The target is a DUF5064 family protein.

Target sequence: MYEPGHLHITHVALQPSEVSYDIHLRYEVNEDPKEGTSMHFTMQGQINDKPFEEQFQLTRDLAFNFAHDASRIAIRHGLPNSASLPIAQHKDYDRIFADIRDKLHAKPGDPVKPEHLE

Starting binder sequence: SKKKKKKILKLLRKLLRIIKKKIKEKGDDEEAEKEIELAEDIVDFLIKMVENSKDVSSTARLAIFIIILFVIPNNDEVSEEIVDIFFEIRAIVR

Folding the sequences together gives this model.
Amino acid sequence: MYEPGHLHITHVALQPSEVSYDIHLRYEVNEDPKEGTSMHFTMQGQINDKPFEEQFQLTRDLAFNFAHDASRIAIRHGLPNSASLPIAQHKDYDRIFADIRDKLHAKPGDPVKPEHLE
Amino acid sequence: SKKKKKKILKLLRKLLRIIKKKIKEKGDDEEAEKEIELAEDIVDFLIKMVENSKDVSSTARLAIFIIILFVIPNNDEVSEEIVDIFFEIRAIVR
């Protein structure tokens, strides 16, 4: 299930070879007068009963470039015909990275590919 | 930090080997080749992010974010080894 800023993925293993998971991915823009624009990411949930919670921030340029590069991988491969790649997850992946770029493109006329800083 | 980067890169290369092995175990046809190409692109993307990173902690967590999106939901190819790699990467940056 996806909504802007939040992806919730869940699966209950039906066979011993499968992985159970219940995971929330969140992202939001953070505006700071001194630090500027950044994006905050949260990942929390469990995989096979092992819980985790992680969070991190990327600067505007890094988050934008990440989303751009990740979108390019999805475009290059298209939507796969294979049952081994979840189509719904791939669709939500495209929506997530488009939404990230939209949230980071605060003004009309901003560059599509801002200069990379690492 | 340099030591952490090398450990993460080793784990990402191991991840690719495991994914490719799982795909090949199901068949060696054109569909398997497409899945391998996608896996290579995803893992190569993660490796480049980590190699070029000045902030290994944030970049490793970003790699974990991508693993959750692309690898974990592909249950037919996911094994305990892949879950172990996910938690090993997380352990390095915590």

Every structure and binding outcome here is a computed prediction, and nothing has been measured.

The first step changes binder Lys26 to Gln and Ile66 to Leu. Lys26 has no lasting target contact, while Ile66, in helix 3, rests against target Phe66. The variant is predicted to behave much like the starting design, which remains the incumbent. Leu66 meets the same ring and Gln26 only grazes target Ser84, so neither seems to add much.

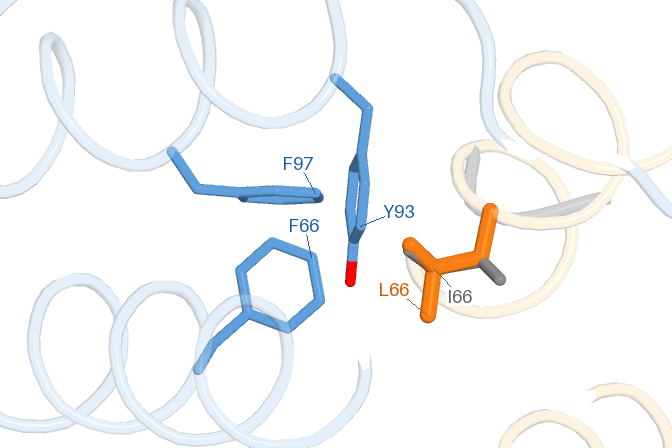
Binder Ile66 (gray) to Leu (orange), with target Phe66, Tyr93 and Phe97 in blue. Each close-up shows one of several predicted models, with close polar atoms joined by dashes; the discussion ignores those that don't recur across predictions.

Next, binder Asp41 goes to Glu and Leu69 to Gln. Asp41 forms a salt bridge with target Arg76 and a hydrogen bond with His77; Leu69 sits against target Leu25, Tyr93 and Phe97. By the model's reckoning, this is a far weaker binder than the incumbent. Glu41 keeps both polar links, but Gln69 retains only target Leu25. An amide among hydrophobic residues is the likelier culprit, though the changes are not separated.

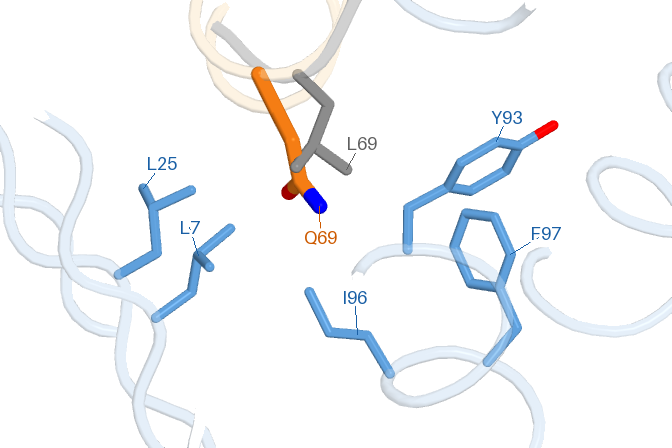
Binder Leu69 to Gln, with target Leu25, Tyr93 and Phe97.

Binder Ile66 to Thr alters the side chain lying against target Phe66. The computed verdict is beneficial, and the variant becomes the incumbent. Thr66 only brushes that ring, but binder Glu35, Arg61 and Phe70 gain contacts with target Leu85, Met43 and Ala70, respectively. A smaller residue may let the helix settle better.

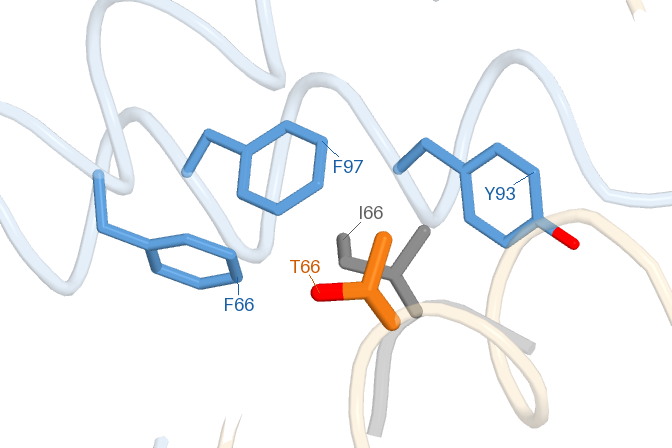
Binder Ile66 to Thr, with target Phe66, Tyr93 and Phe97.

Binder Pro73 to Phe replaces a helix 3 residue that scarcely reaches target Ile9, Tyr21, Gln89 and Tyr93. In the modelled complex the change enhances affinity, and it is kept. Phe73 lies against target Leu7, Ile9 and Tyr93, probably filling hydrophobic space that proline leaves open.

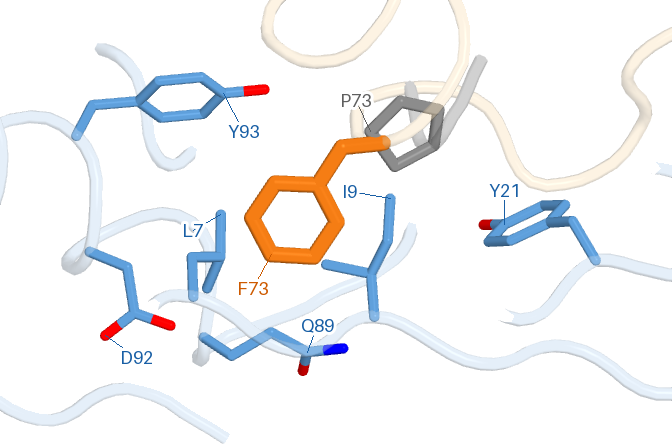
Binder Pro73 to Phe, with target Leu7, Ile9 and Tyr93.

The next step pairs binder Phe65 to Trp with Glu77 to Ser. Phe65 nestles among target Leu25, Phe41, Met43, Phe56 and Phe66, while Glu77 lies near the like charge of target Glu18. The pair leaves predicted affinity about unchanged and is not adopted. Trp65 adds contact with target Tyr27 and a hydrogen bond to the Thr42 backbone, and Ser77 touches target Glu18. The contacts do not explain why this brings no gain.

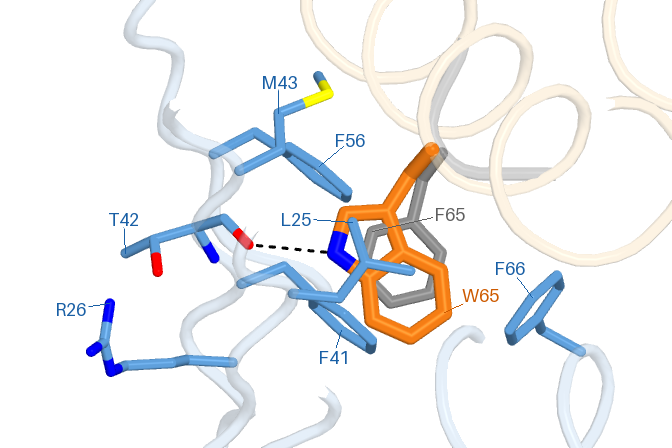
Binder Phe65 to Trp, with target Phe41, Thr42 and Met43.

Binder Asp76 to Pro changes a loop residue that skims target His11 and Glu18. Predicted binding stays put, as does the incumbent. Pro76 finds no stable partner here, so little seems gained or lost.

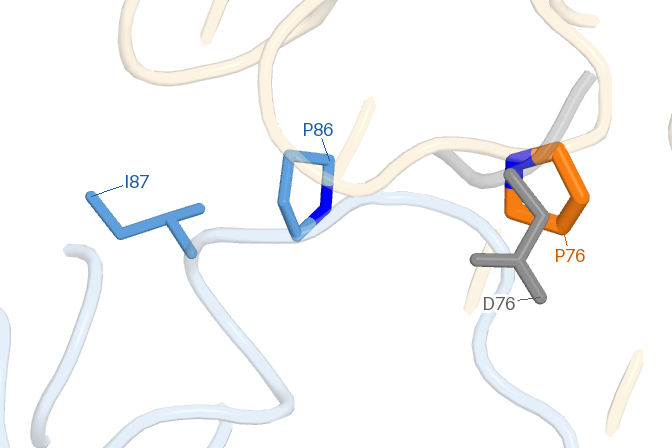
Binder Asp76 to Pro, with target Pro86 and Ile87.

Binder Phe65 to Thr, in the largely aromatic target pocket, comes with Asp76 to Asn, at the fringe of target His11 and Glu18. The variant behaves in the model as a severely compromised binder. Thr65 keeps only target Leu25 and Met43, binder Ile68 loses some packing, and Asn76 makes no lasting contact. Emptying the pocket is the probable cause.

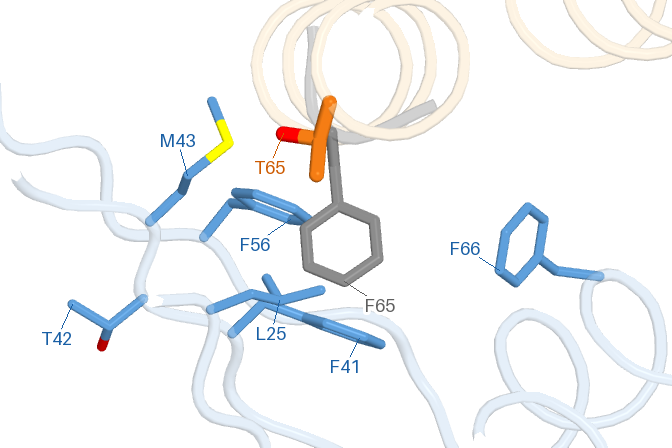
Binder Phe65 to Thr, with target Phe41, Phe56 and Phe66.

Binder Asp41 now goes to Ser and Phe70 to Leu. Asp41 holds target Arg76 and His77; Phe70 spans target Ala70, Ile73, Ala74, Leu79, Tyr93 and Phe97. The model rates the variant much weaker than the incumbent. Ser41 keeps the hydrogen bond but loses the salt bridge, and Leu70 merely grazes target Tyr93. Either loss, or both, could account for the drop.

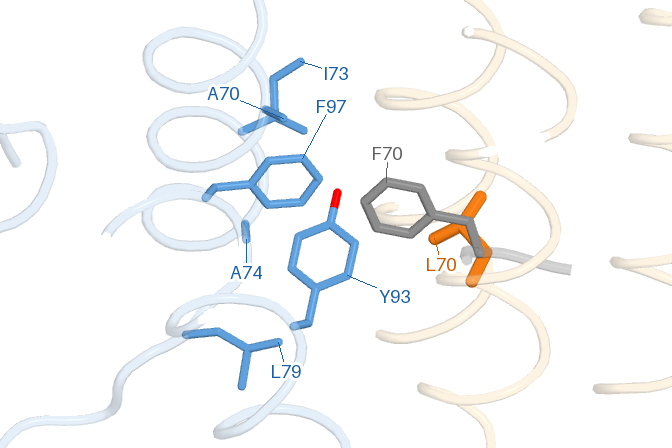
Binder Phe70 to Leu, with target Ala70, Ile73, Tyr93 and Phe97.

Binder Ile64 to Val accompanies Leu69 to Ile. Ile64 touches target Met43, while Leu69 meets target Leu25 and Phe97 and hydrogen-bonds through its backbone to Tyr93. The predicted verdict is strongly detrimental. Both new residues keep those neighbours, though the hydrogen bond is no longer seen, so the contacts hardly explain so large a loss. Branching near the backbone may fit poorly at binder position 69.

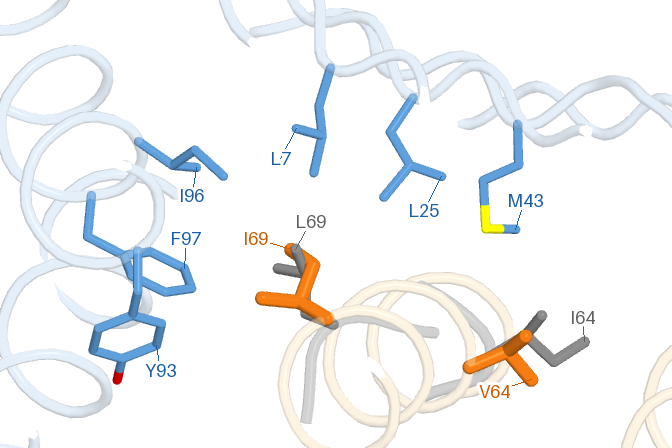
Binder Leu69 to Ile and Ile64 to Val, with target Leu25, Met43 and Tyr93.

Binder Glu35 to Gly removes a helix 2 side chain with no persistent target contact in the incumbent. The change is modelled as affinity-neutral and is not kept. Glycine makes no contact either, suggesting that this position contributes little.

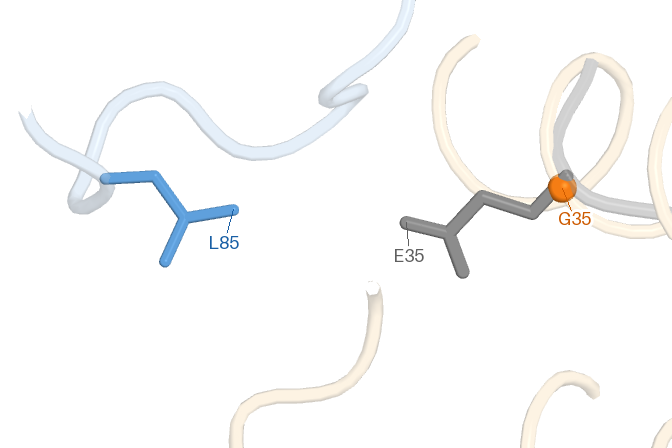
Binder Glu35 to Gly, with target Leu85.

Binder Ile64 to Val returns, beside target Met43, now with Leu69 to Met at the site bordered by target Leu25, Tyr93 and Phe97. Together they lower predicted affinity sharply. Val64 keeps its contact and Met69 reaches target Leu7 and Ile96, but the bond to Tyr93 disappears and binder Arg61, Phe65 and Ile68 lose packing. Methionine may unseat the helix, although Val64, common to both pairings, could also be responsible.

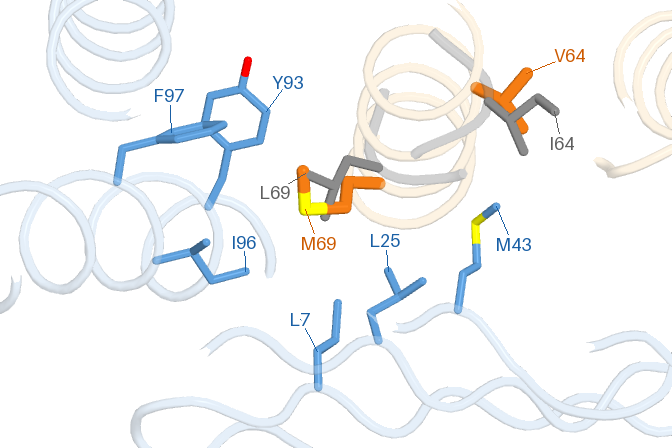
Binder Leu69 to Met and Ile64 to Val, with target Leu7, Met43 and Ile96.

Binder Val83 to Ala trims a helix 4 residue resting on target Val19 and Ile47. Computed binding holds about level, and the incumbent stands. Ala83 hardly reaches either residue, so this contact appears dispensable.

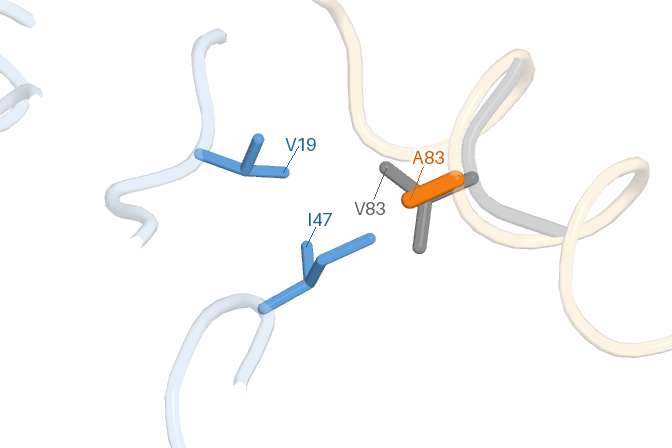
Binder Val83 to Ala, with target Val19 and Ile47.

Binder Arg61 to Gln replaces a side chain that lies along target Met43 and Phe56 and forms a salt bridge with Glu54. The variant is expected to be a badly compromised binder. Gln61 retains only target Phe56, and binder Phe45 and Ile68 lose contacts too. Both the charge and the long stem of arginine probably matter.

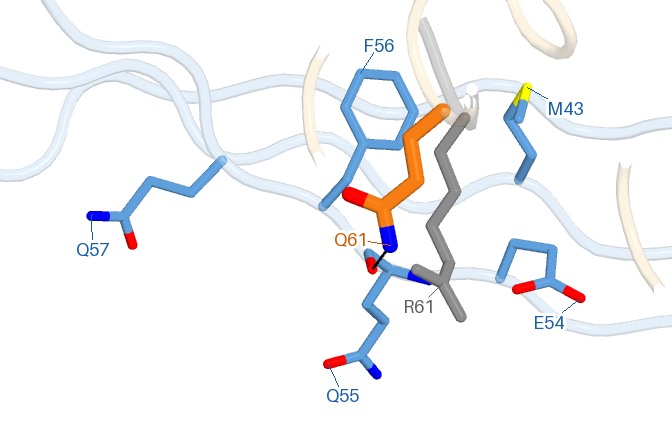
Binder Arg61 to Gln, with target Met43, Glu54 and Phe56.

Binder Glu77 to Ser, alone this time, removes the negative charge near target Glu18. By the model's reckoning, the variant is about as good as the incumbent, which stays. Ser77 touches that glutamate, and any repulsion it relieves is presumably small.

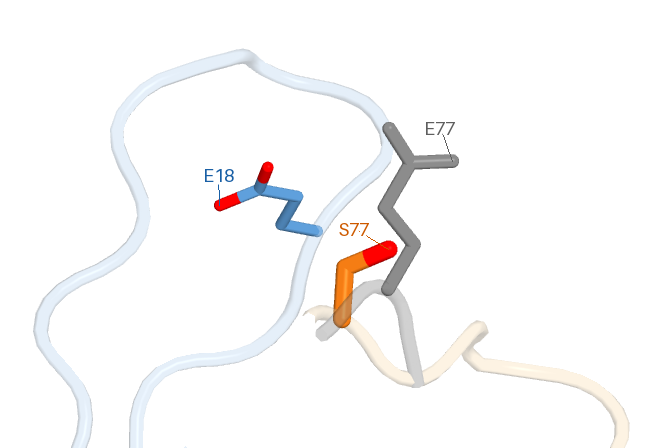
Binder Glu77 to Ser, with target Glu18.

Binder Phe65 to Trp is now combined with Asp76 to Pro. Phe65 occupies the pocket around target Phe41, and Asp76 skims target His11 and Glu18. The computed verdict is beneficial, and both changes enter the incumbent. Trp65 again adds target Tyr27 and the Thr42 backbone bond. This time Pro76 meets target His11, Ser84 and Leu85, with a backbone hydrogen bond to the histidine, while binder Asn74 engages target Pro80 and Asn81. Neither change helps in its earlier setting, so the gain may need both.

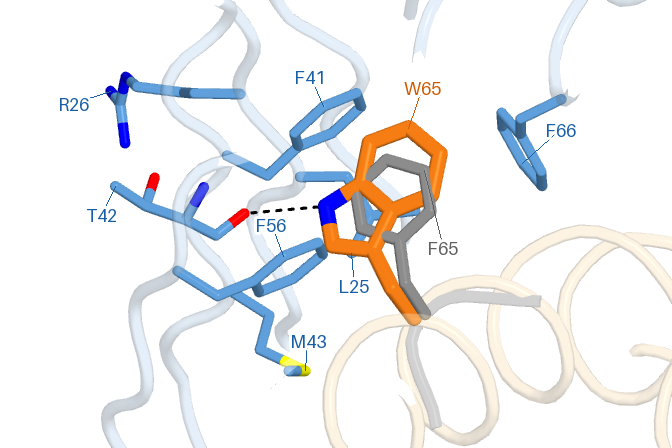
Binder Phe65 to Trp, with target Leu25, Phe41 and Thr42.

Binder Trp65 to Phe and Phe73 to Pro restore two starting residues. Trp65 fills its pocket, and Phe73 now touches target Leu7, Ile9, Leu85, Gln89, Asp92 and Tyr93. In the modelled complex, the pair greatly reduces affinity. Phe65 gives up target Tyr27 and Thr42, Pro73 makes only glancing contacts, and binder Asn74 loses some of its grip. This fits the earlier gain from Phe73, though the loss cannot be assigned to one change.

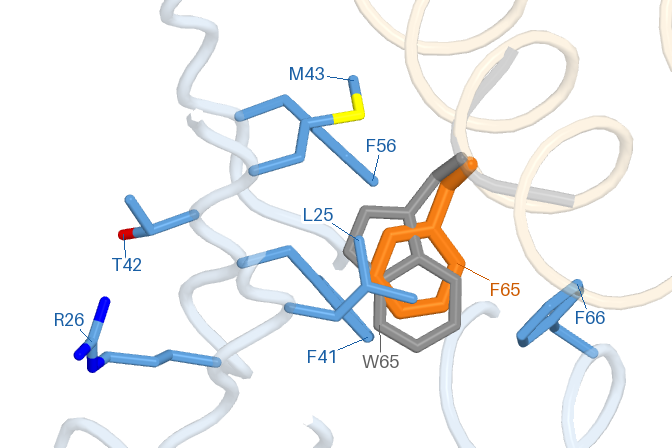
Binder Trp65 to Phe, with target Leu25, Phe41 and Thr42.

The best design carries Phe65 to Trp, Ile66 to Thr, Pro73 to Phe and Asp76 to Pro, and is predicted to bind far better than the start, with a confidently modelled interface.

Final binder sequence: SKKKKKKILKLLRKLLRIIKKKIKEKGDDEEAEKEIELAEDIVDFLIKMVENSKDVSSTARLAIWTIILFVIFNNPEVSEEIVDIFFEIRAIVR

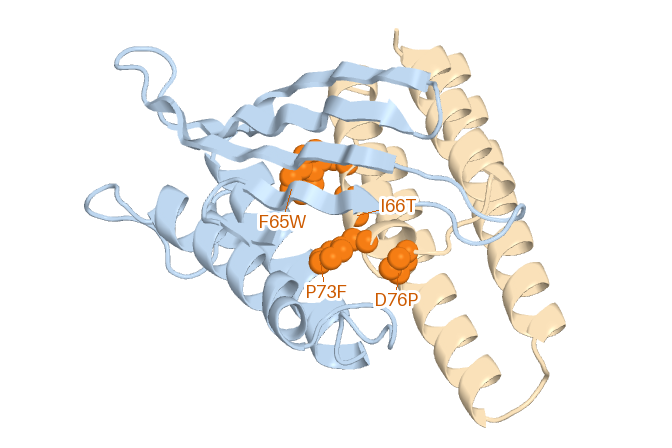
The final complex, with the target pale blue, the binder pale orange and side chains that differ from the start as orange spheres.

The predictions favor a binder that lays a hydrophobic helix 3 across the target's strands and helices. Single changes support a long, positive Arg61 beside target Glu54, a small Thr66 and an aromatic Phe73. Paired changes suggest keeping binder Ile64, Leu69, Phe70, an acid at 41 facing target Arg76, and a large aromatic at 65, best as Trp together with Pro76. Binder Phe45, Ile68, Phe86, Phe87 and Arg90 also line the interface but are untested, while positions 35, 77 and 83 tolerate the smaller residues tried. The predictions argue against removing the charge at binder position 61, replacing the rings at 65, 70 or 73 with smaller non-aromatic residues, and treating even conservative swaps at 64 and 69 as safe.